Substitutions in a minibinder against a Sphingomonadaceae TonB-dependent receptor

The target is a TonB-dependent receptor from Sphingomonadaceae, or possibly one domain of it.

Target sequence: MRVRSTARGKSSGRQHLIARIGDTLNLGANDTYTHRDLDDPGNAAFQPTGVPTHKGFAYADWSPIERLHVVPNIDIASDRWTVNTAGTRYYRTGSYVLANLRIDYELIDGLVVGVGGRNLFNDTYQLADGFPEPGRSFFLSVKAQY

Starting binder sequence: MIIDLFIRFYPGGFFVIYLILFSEDDDGKPYAQLTRYQFDNGRITKTYATFAIDDDDDDLDDDELFDYFEYLLR

Structure prediction before any mutation:
């Protein structure tokens, strides 16, 4: 029995752009493109779910003094296929634009503390059927290298 | 070895602690070990995951790993 006679793999690519402005400001952006060729011969409506065709990220990394980084950034995604809870209907959803901010400070060599916020404009979106993603959130971080 | 600790405060008053350890396998290839503790109204949920770090993604920052970890758990 052939379950996936037309099944294909997936292909993806990622591009980066970086601009440096003086000694204190770096700008960056990237885009990840993902395409999946997957079929379910027992279900003509089947679509591969969960992964957007395009997912992008753009940021400004501003270091007005040594050891300090102020990093406003945005996350962007196109929509993706999603399936209802019963598994019977596929539809497109989950596009978003999220504005974020991170502030990092290197307290001593090899120890960075940070604070930040995600989804600062409180955008409403879902990635899986019936599971809205969180609105605005905040974080604290500590990163150590030894 | 790099140790990364994140505490994220979600809407609705719960919070999550992420502990991320960056190390290398026996072949010298980088990988990450993530432990996630969710604290919600007195309930504690622990999740553990590992993933390889691709050499071509050497510019991956903590925000991308944070979002990737949340994606894997949904």
């Amino acid at each position: 029995m052939r379950v996936r006679s037309t099944a294909r793999g997936k292909s993806s690519g990622r591009q980066h752009l970086i601009a440096r402005i003086g000694d204190t400001l770096n700008l960056g952006a990237n885009d990840t493109y993902t395409h999946r060729d997957l079929d379910d011969p027992g279900n003509a409506a089947f679509q591969p779910t969960g992964v957007p065709t395009h997912k992008g990220f753009a940021y400004a990394d501003w270091s007005p003094i040594e050891r300090l980084h102020v990093v406003p950034n945005i996350d962007i995604a196109s929509d993706r296929w999603t399936v209802n809870t019963a598994g019977t209907r596929y539809y497109r959803t989950g596009s978003y634009v999220l504005a974020n901010l991170r502030i990092d400070y290197e307290l001593i060599d090899g120890l960075v503390v940070g604070v930040g916020g995600r989804n600062l404009f409180n955008d409403t979106y879902q990635l899986a059927d019936g599971f809205p993603e969180p609105g605005r959130s905040f974080f604290l971080s500590v990163k150590a290298q030894y | 070895m790099i140790i990364d600790l994140f505490i994220r405060f979600y809407p609705g008053g719960f919070f999550v602690i992420y502990l991320i350890l960056f190390s290398e396998d026996d072949d010298g290839k980088p990988y990450a070990q993530l432990t996630r503790y969710q604290f919600d109204n007195g309930r504690i949920t622990k999740t553990y995951a590992t993933f390889a770090i691709d050499d071509d993604d050497d510019d991956l920052d903590d925000d991308e790993l944070f979002d990737y970890f949340e994606y894997l758990l949904r």

All structures and binding outcomes here are computed predictions, not measurements.

(1) I2T alters the binder's first strand, where the isoleucine rests against target K143 and Q145. The predicted binding outlook is positive. The threonine only grazes target A144 and Q145, while binder F6 gains contact with target K143. A smaller, polar side chain that still favors a strand may suit these polar neighbors. I2T is carried forward.

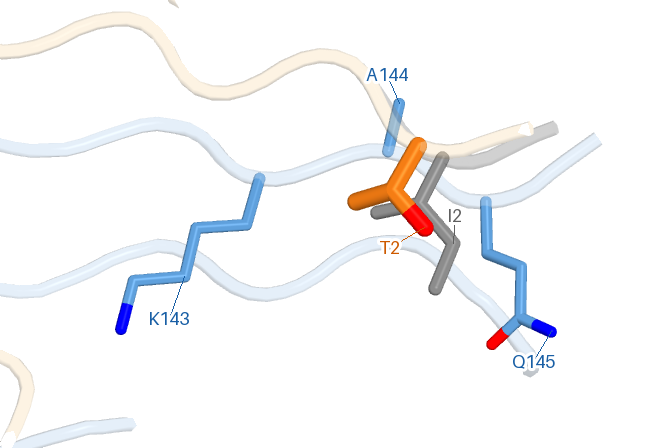
I2T with target K143, A144 and Q145; close-ups show the old side chain in gray, the new in orange and target residues in blue. The close-ups each come from a single predicted structure, whose polar contacts are dashed; the discussion ignores those that don't recur across predictions.

(2) R8H and D57K are made together. Binder R8, in the first strand, hydrogen-bonds to target S137, touches F139 and lies near the like-charged R118; binder D57, in a loop, has no lasting contact. Here the pair is predicted to raise binding greatly. The pose shifts, and the histidine keeps the S137 and F139 contacts while resting against R118, plausibly relieving repulsion. Binder Y10 gains target G135 and R136, although the new lysine sits near the positive target R14. Neither substitution can be credited alone, and both are kept.

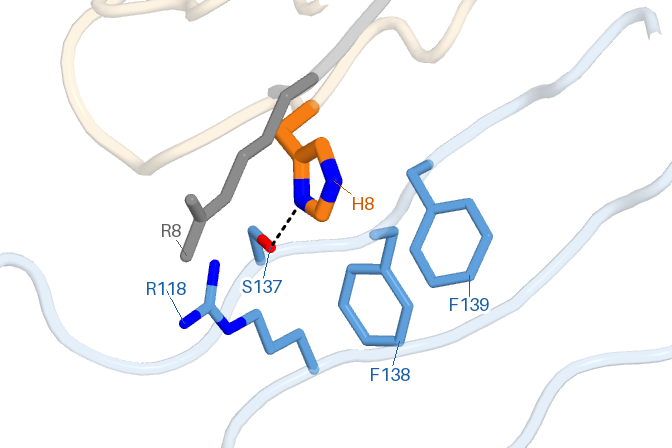
R8H with target R118, S137, F138 and F139.

(3) L60D replaces a loop leucine that lies against target R14, H16 and N30. With this substitution, the target is expected to find the binder a much looser partner. The aspartate makes no stable contact, the pose moves, and binder Y10 loses target G135 and R136. The site appears to need the leucine's nonpolar shape, polar though its neighbors are.

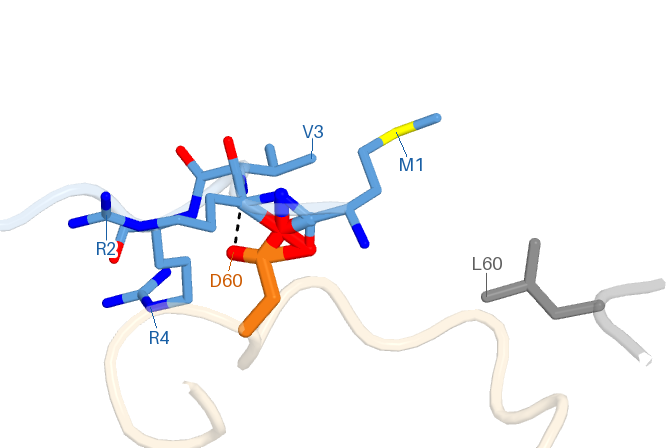
L60D with target M1, R2, V3 and R4, the old binder overlaid on the new pose.

(4) K57S removes the loop lysine whose only noted interaction is its proximity to target R14. The variant is predicted to perform worse than the best design so far. The serine makes no lasting contact, and in the shifted pose binder D56 and L60 both lose target R14. Since removing a like charge should help, the lysine may act indirectly, perhaps by organizing its acidic loop.

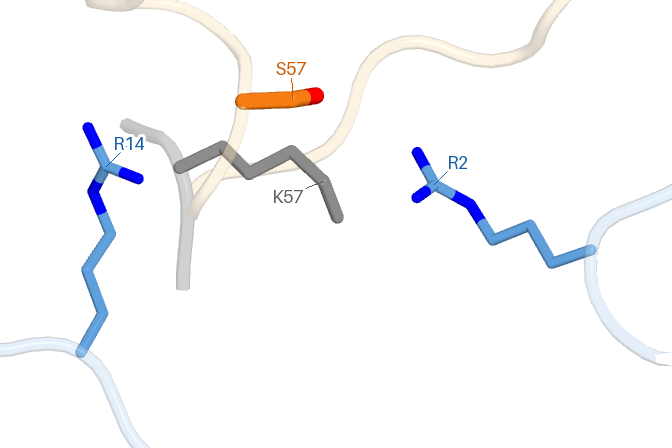
K57S with target R2 and R14.

(5) E64I changes a helix glutamate that hydrogen-bonds to target H16 and N30 and lies against F57 and Y59. Compared with the best design so far, its computed binding is much worse. The isoleucine holds none of these contacts and the pose shifts. A branched hydrocarbon cannot accept hydrogen bonds, which probably help to anchor the helix.

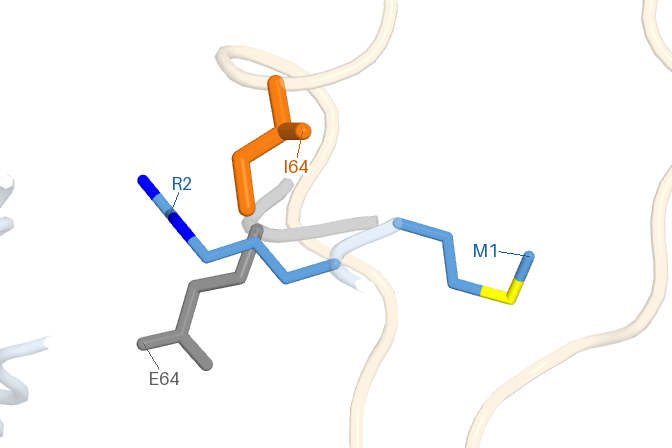
E64I with target M1 and R2, the old binder overlaid on the new pose.

(6) M1G strips the side chain from the binder's first residue, which touches target Y146 and pairs with its backbone. The predicted outlook for binding is favorable. The backbone hydrogen bond survives, binder L21 now meets target Y146, and binder R74 gains a salt bridge to target E133. Removing the methionine may let the sheet settle around the target's terminal tyrosine. M1G joins the best design so far.

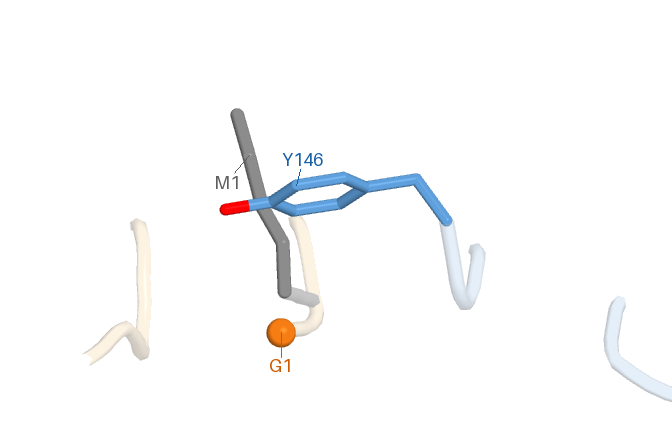
M1G with target Y146.

(7) E70Q neutralizes a helix glutamate that forms a salt bridge with target R118 and lies near the acidic D75. Here the substitution sharply lowers predicted binding. The glutamine finds no stable partner, and although binder D67 takes up the bridge to R118, binder Y10 loses target G135 and R136. Because the two side chains are similar in size, the charge itself probably matters.

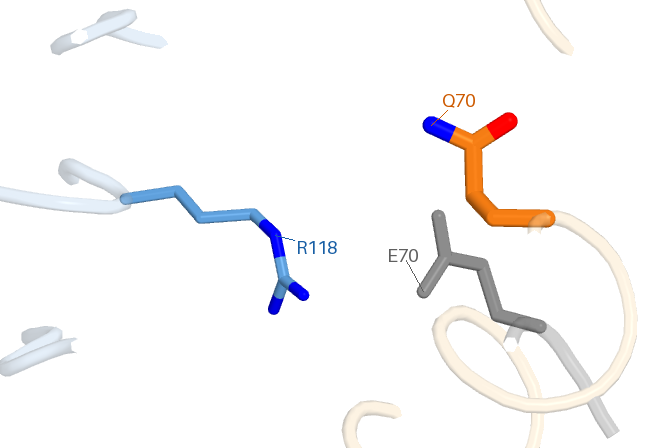
E70Q with target R118.

(8) D59N alters a loop aspartate that touches target H16 and hydrogen-bonds to it through both backbone and side chain. The target is expected to find this variant a looser partner. The asparagine keeps the side-chain bond but loses the backbone one, and binder R74 loses its bridge to target E133. A carboxylate may hold the loop against the histidine better than an amide does.

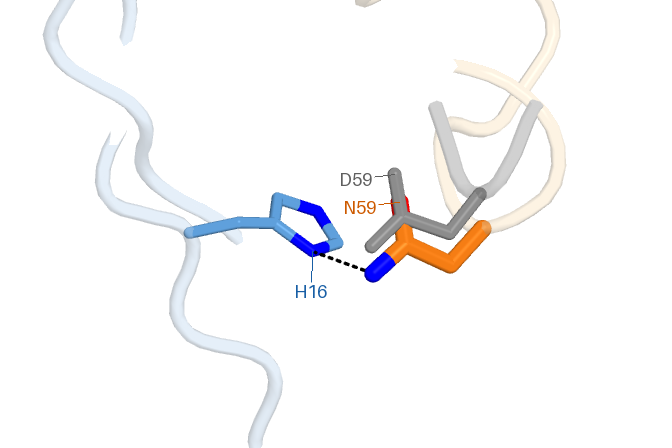
D59N with target H16.

(9) E64R reverses the charge of the helix glutamate that contacts target H16, N30, F57 and Y59. In the prediction, it performs far worse than the best design so far. The pose shifts, and the arginine keeps F57 and forms a salt bridge with target D75, but approaches the positive K55. Like isoleucine, it gives up the hydrogen bonds to H16 and N30, which suggests that this position needs an acceptor.

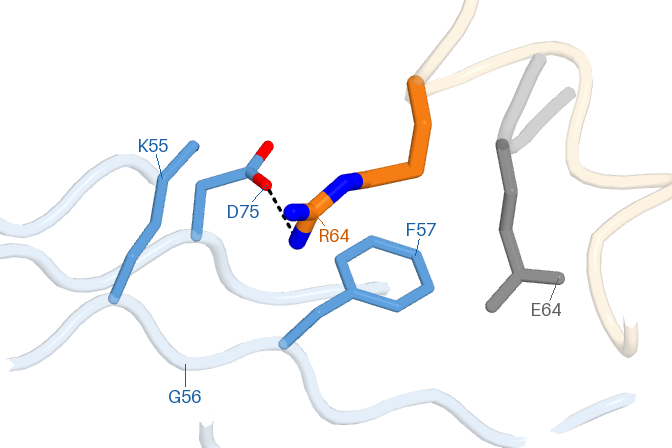
E64R with target K55, G56, F57 and D75, the old binder overlaid on the new pose.

(10) Y10F removes the hydroxyl from a first-strand tyrosine lying along target P134, G135, R136 and S137. Its modelled binding is judged much worse than that of the best design so far. The phenylalanine retains only P134 and S137, and binder H8 loses its hydrogen bond to target S137 and its contact with R118. The hydroxyl has no identified hydrogen bond to the target, but may help seat the ring against this loop.

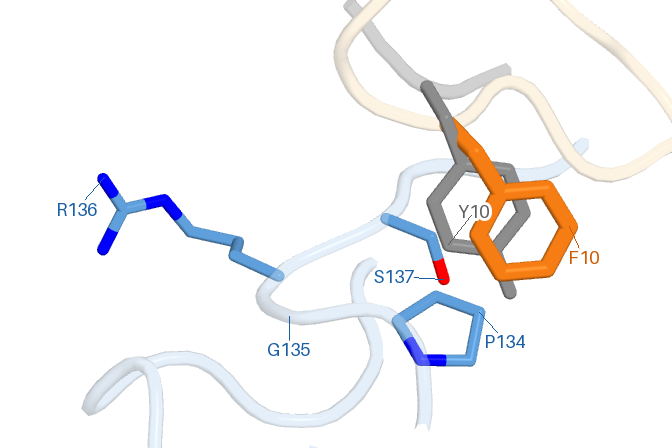
Y10F with target P134, G135, R136 and S137.

(11) Y71E replaces a helix tyrosine that nestles among target P52, K55, Y96 and L127 and hydrogen-bonds to R80. The predicted binding outlook is negative. The glutamate still touches K55, forms a salt bridge with R80 and hydrogen-bonds to Y96, but leaves P52 and L127. These polar gains apparently do not repay the loss of the ring's nonpolar surface.

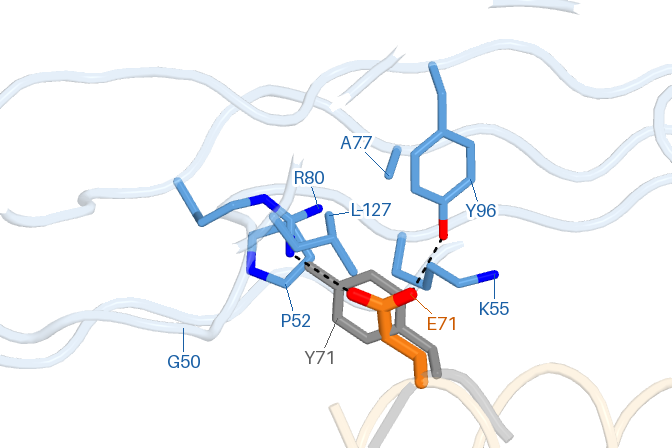
Y71E with target G50, P52, K55, A77, R80, Y96 and L127.

(12) F22L changes a phenylalanine in the binder's second strand that only brushes target Y146. Here the substitution is predicted to lower binding greatly. The leucine brushes Y146 too, so direct contacts do not explain the result. Farther away, binder H8 loses packing against target S137, and binder Y10 loses target G135 and R136. The phenylalanine may support the binder's own fold.

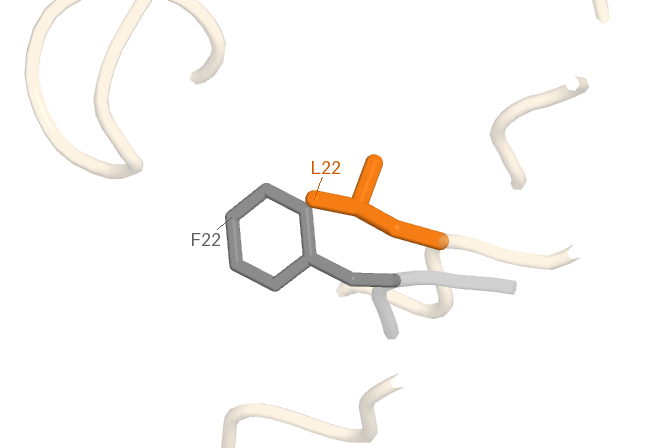
F22L, with no target residue near enough to be drawn.

(13) G1T and Y71D are made together. Binder G1 pairs with the backbone of target Y146, and binder Y71 contacts target P52, K55, R80, Y96 and L127. With both installed, the target is expected to find a much looser partner. The threonine keeps the backbone bond and touches Y146, while binder L21 loses that contact. The aspartate pairs with K55 and hydrogen-bonds to Y96, but abandons P52, R80 and L127. Either substitution, or both, could be responsible.

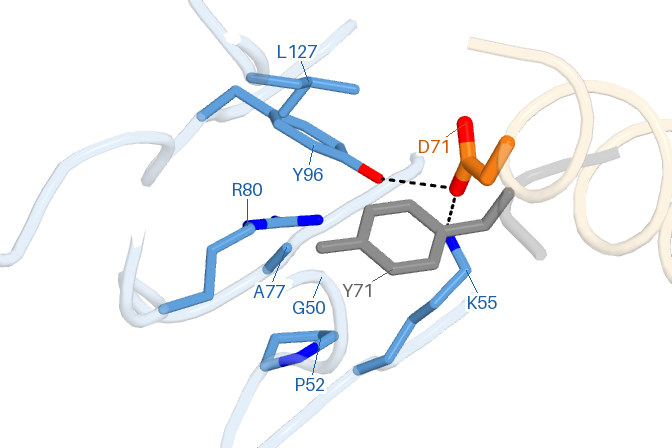
Y71D with target G50, P52, K55, A77, R80, Y96 and L127.

(14) Y71V puts a small nonpolar residue in place of the same tyrosine, with its contacts to target P52, K55, R80, Y96 and L127. The variant is computed to perform worse than the best design so far. The valine scarcely reaches R80, Y96 and L127. Taken with the acidic replacements, this suggests that the site wants a large ring with a polar tip, and that neither charge nor hydrophobicity suffices.

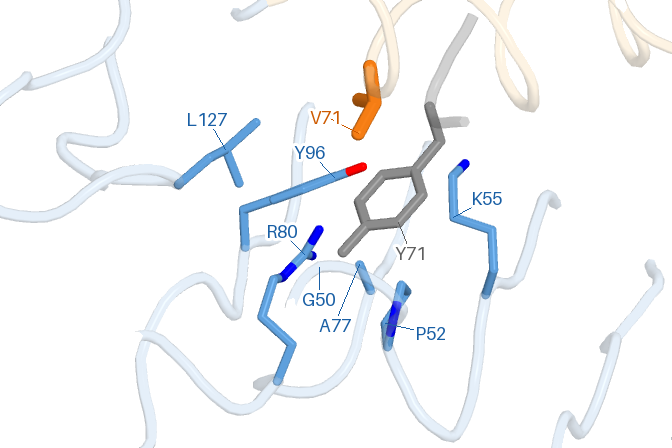
Y71V with target G50, P52, K55, A77, R80, Y96 and L127.

(15) T2D and I7S both alter the first strand, where binder T2 touches target Q145 and binder I7 pairs with the backbone of target L140. Against the best design so far, predicted binding is far worse. The binder adopts a different pose, in which neither new residue has a lasting contact. Aspartate and serine favor strands less than the β-branched residues they replace, so the pairing may be destabilized, though their shares cannot be separated.

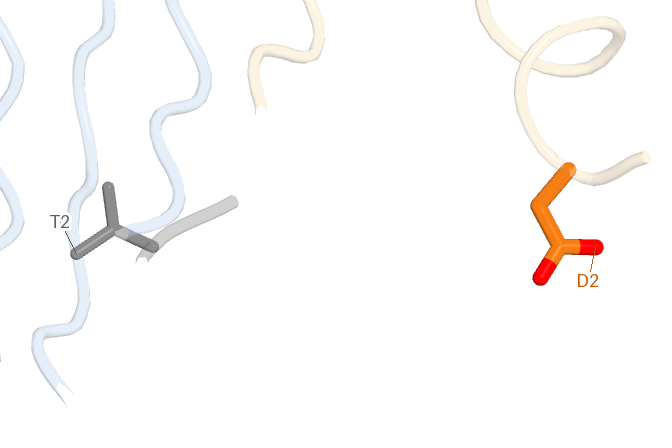
T2D, the old binder overlaid on the new pose, with no target residue near enough to be drawn.

(16) D61W replaces a loop aspartate that touches and hydrogen-bonds to target Y59. The predicted outlook for binding is strongly negative. The tryptophan finds no stable contact, the pose shifts, and binder H8 and Y10 lose some of their target contacts. A bulky ring probably cannot substitute for a short hydrogen-bond acceptor just before the helix.

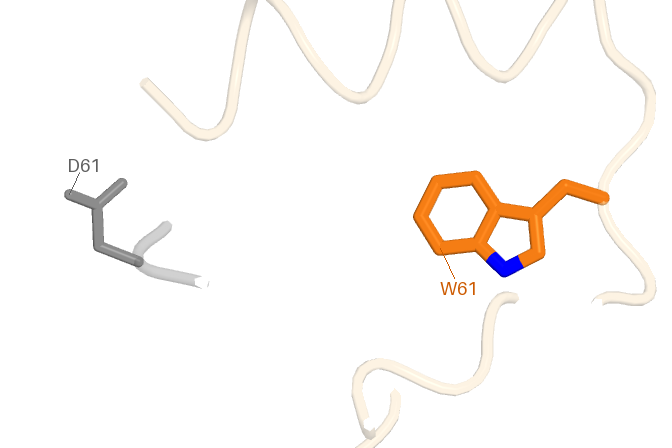
D61W, the old binder overlaid on the new pose, with no target residue near enough to be drawn.

(17) L60F enlarges the loop leucine that rests on target R14, H16 and N30. Here the substitution lowers modelled binding steeply. The phenylalanine touches target R2 instead, and binder D56 loses its backbone hydrogen bond to target R14. Since both aspartate and phenylalanine leave the original site, leucine's size and shape seem to matter as well as its hydrophobicity.

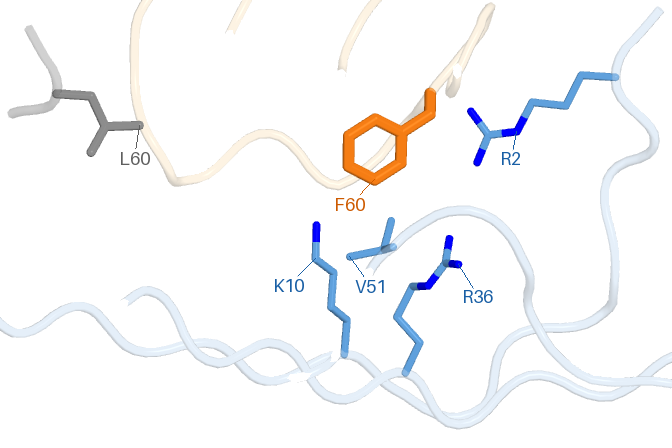
L60F with target R2, K10, R36 and V51, the old binder overlaid on the new pose.

(18) D56E lengthens a loop aspartate that holds target R14 through a backbone hydrogen bond and a salt bridge. The target is expected to find this variant an essentially unchanged partner. The glutamate keeps the backbone bond without the salt bridge, suggesting that the bridge contributes little. The substitution is not carried forward.

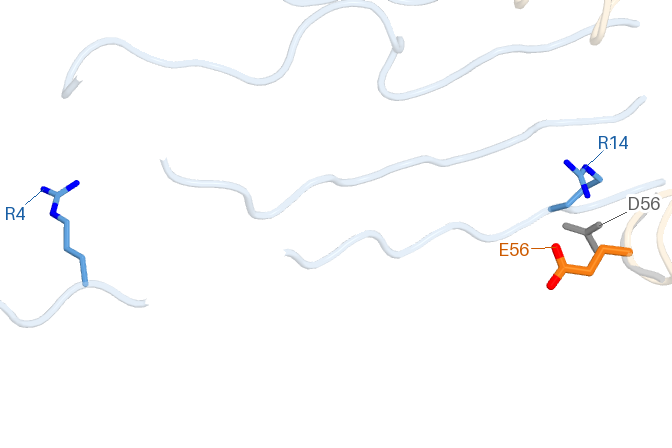
D56E with target R4 and R14.

(19) R74H changes the binder's C-terminal arginine, which hydrogen-bonds to target Y96 and Y125, touches L127 and forms a salt bridge with E133, despite lying near R118. The variant is predicted to perform far worse than the best design so far. The histidine merely skims L127 and E133. Shorter and mostly uncharged, it probably cannot span the same network.

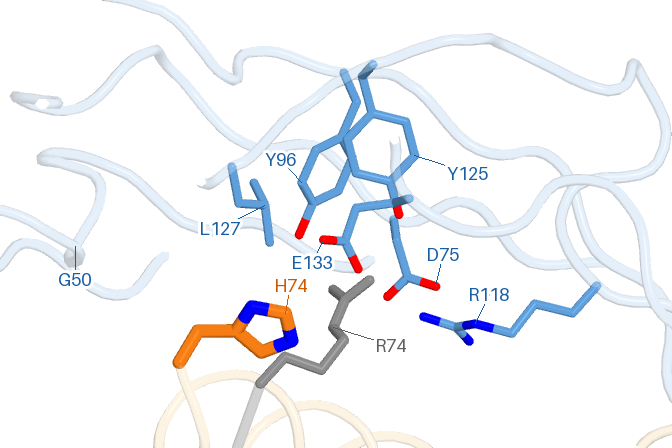
R74H with target G50, D75, Y96, R118, Y125, L127 and E133.

The best design overall carries M1G, I2T, R8H and D57K. It is predicted to bind far better than the starting design, with a confidently modelled interface.

Final binder sequence: GTIDLFIHFYPGGFFVIYLILFSEDDDGKPYAQLTRYQFDNGRITKTYATFAIDDDKDDLDDDELFDYFEYLLR

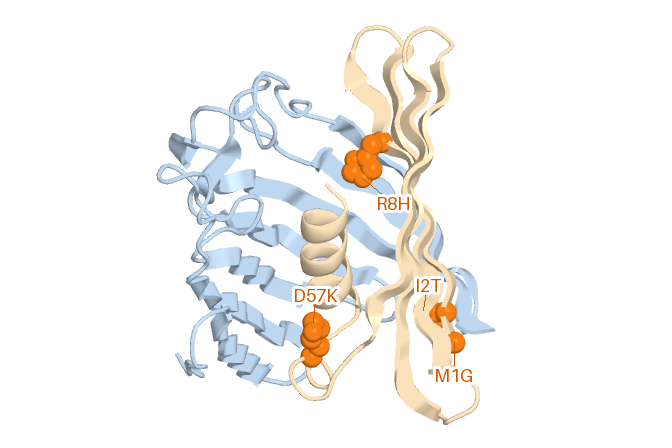
The final complex, with the target in pale blue, the binder in pale orange and side chains that differ from the start as orange spheres.

The predictions favor a binder that pairs with the target's last strand, with binder positions 1, 3, 5, 7 and 9 bonding to the backbone of target Y146, A144, V142, L140 and F138. Along this strand they favor glycine at binder position 1, threonine at 2 and tyrosine at 10, whose contact with target G135 and R136 fades in many variants predicted to be weaker. Histidine at 8 fits beside target R118, though it was only introduced alongside lysine at 57.

In the binder's loop and helix, the predictions favor lysine over serine at 57, leucine at 60 against target R14, H16 and N30, and acidic hydrogen-bond acceptors at 59, 61 and 64, facing target H16, N30 and Y59. Toward the C-terminus they favor glutamate at 70 for target R118, tyrosine at 71 for the pocket around target Y96 and L127, and arginine at 74 for target Y96, Y125 and E133. Binder position 56 accepts either acid.

They disfavor neutralizing the acids at 59 and 70, adding bulk at 60 or 61, trading the packing at 71 or the hydrogen bonds at 64 for a new salt bridge, and probably weakening the first strand. Even binder F22, which hardly meets the target, is better left in place.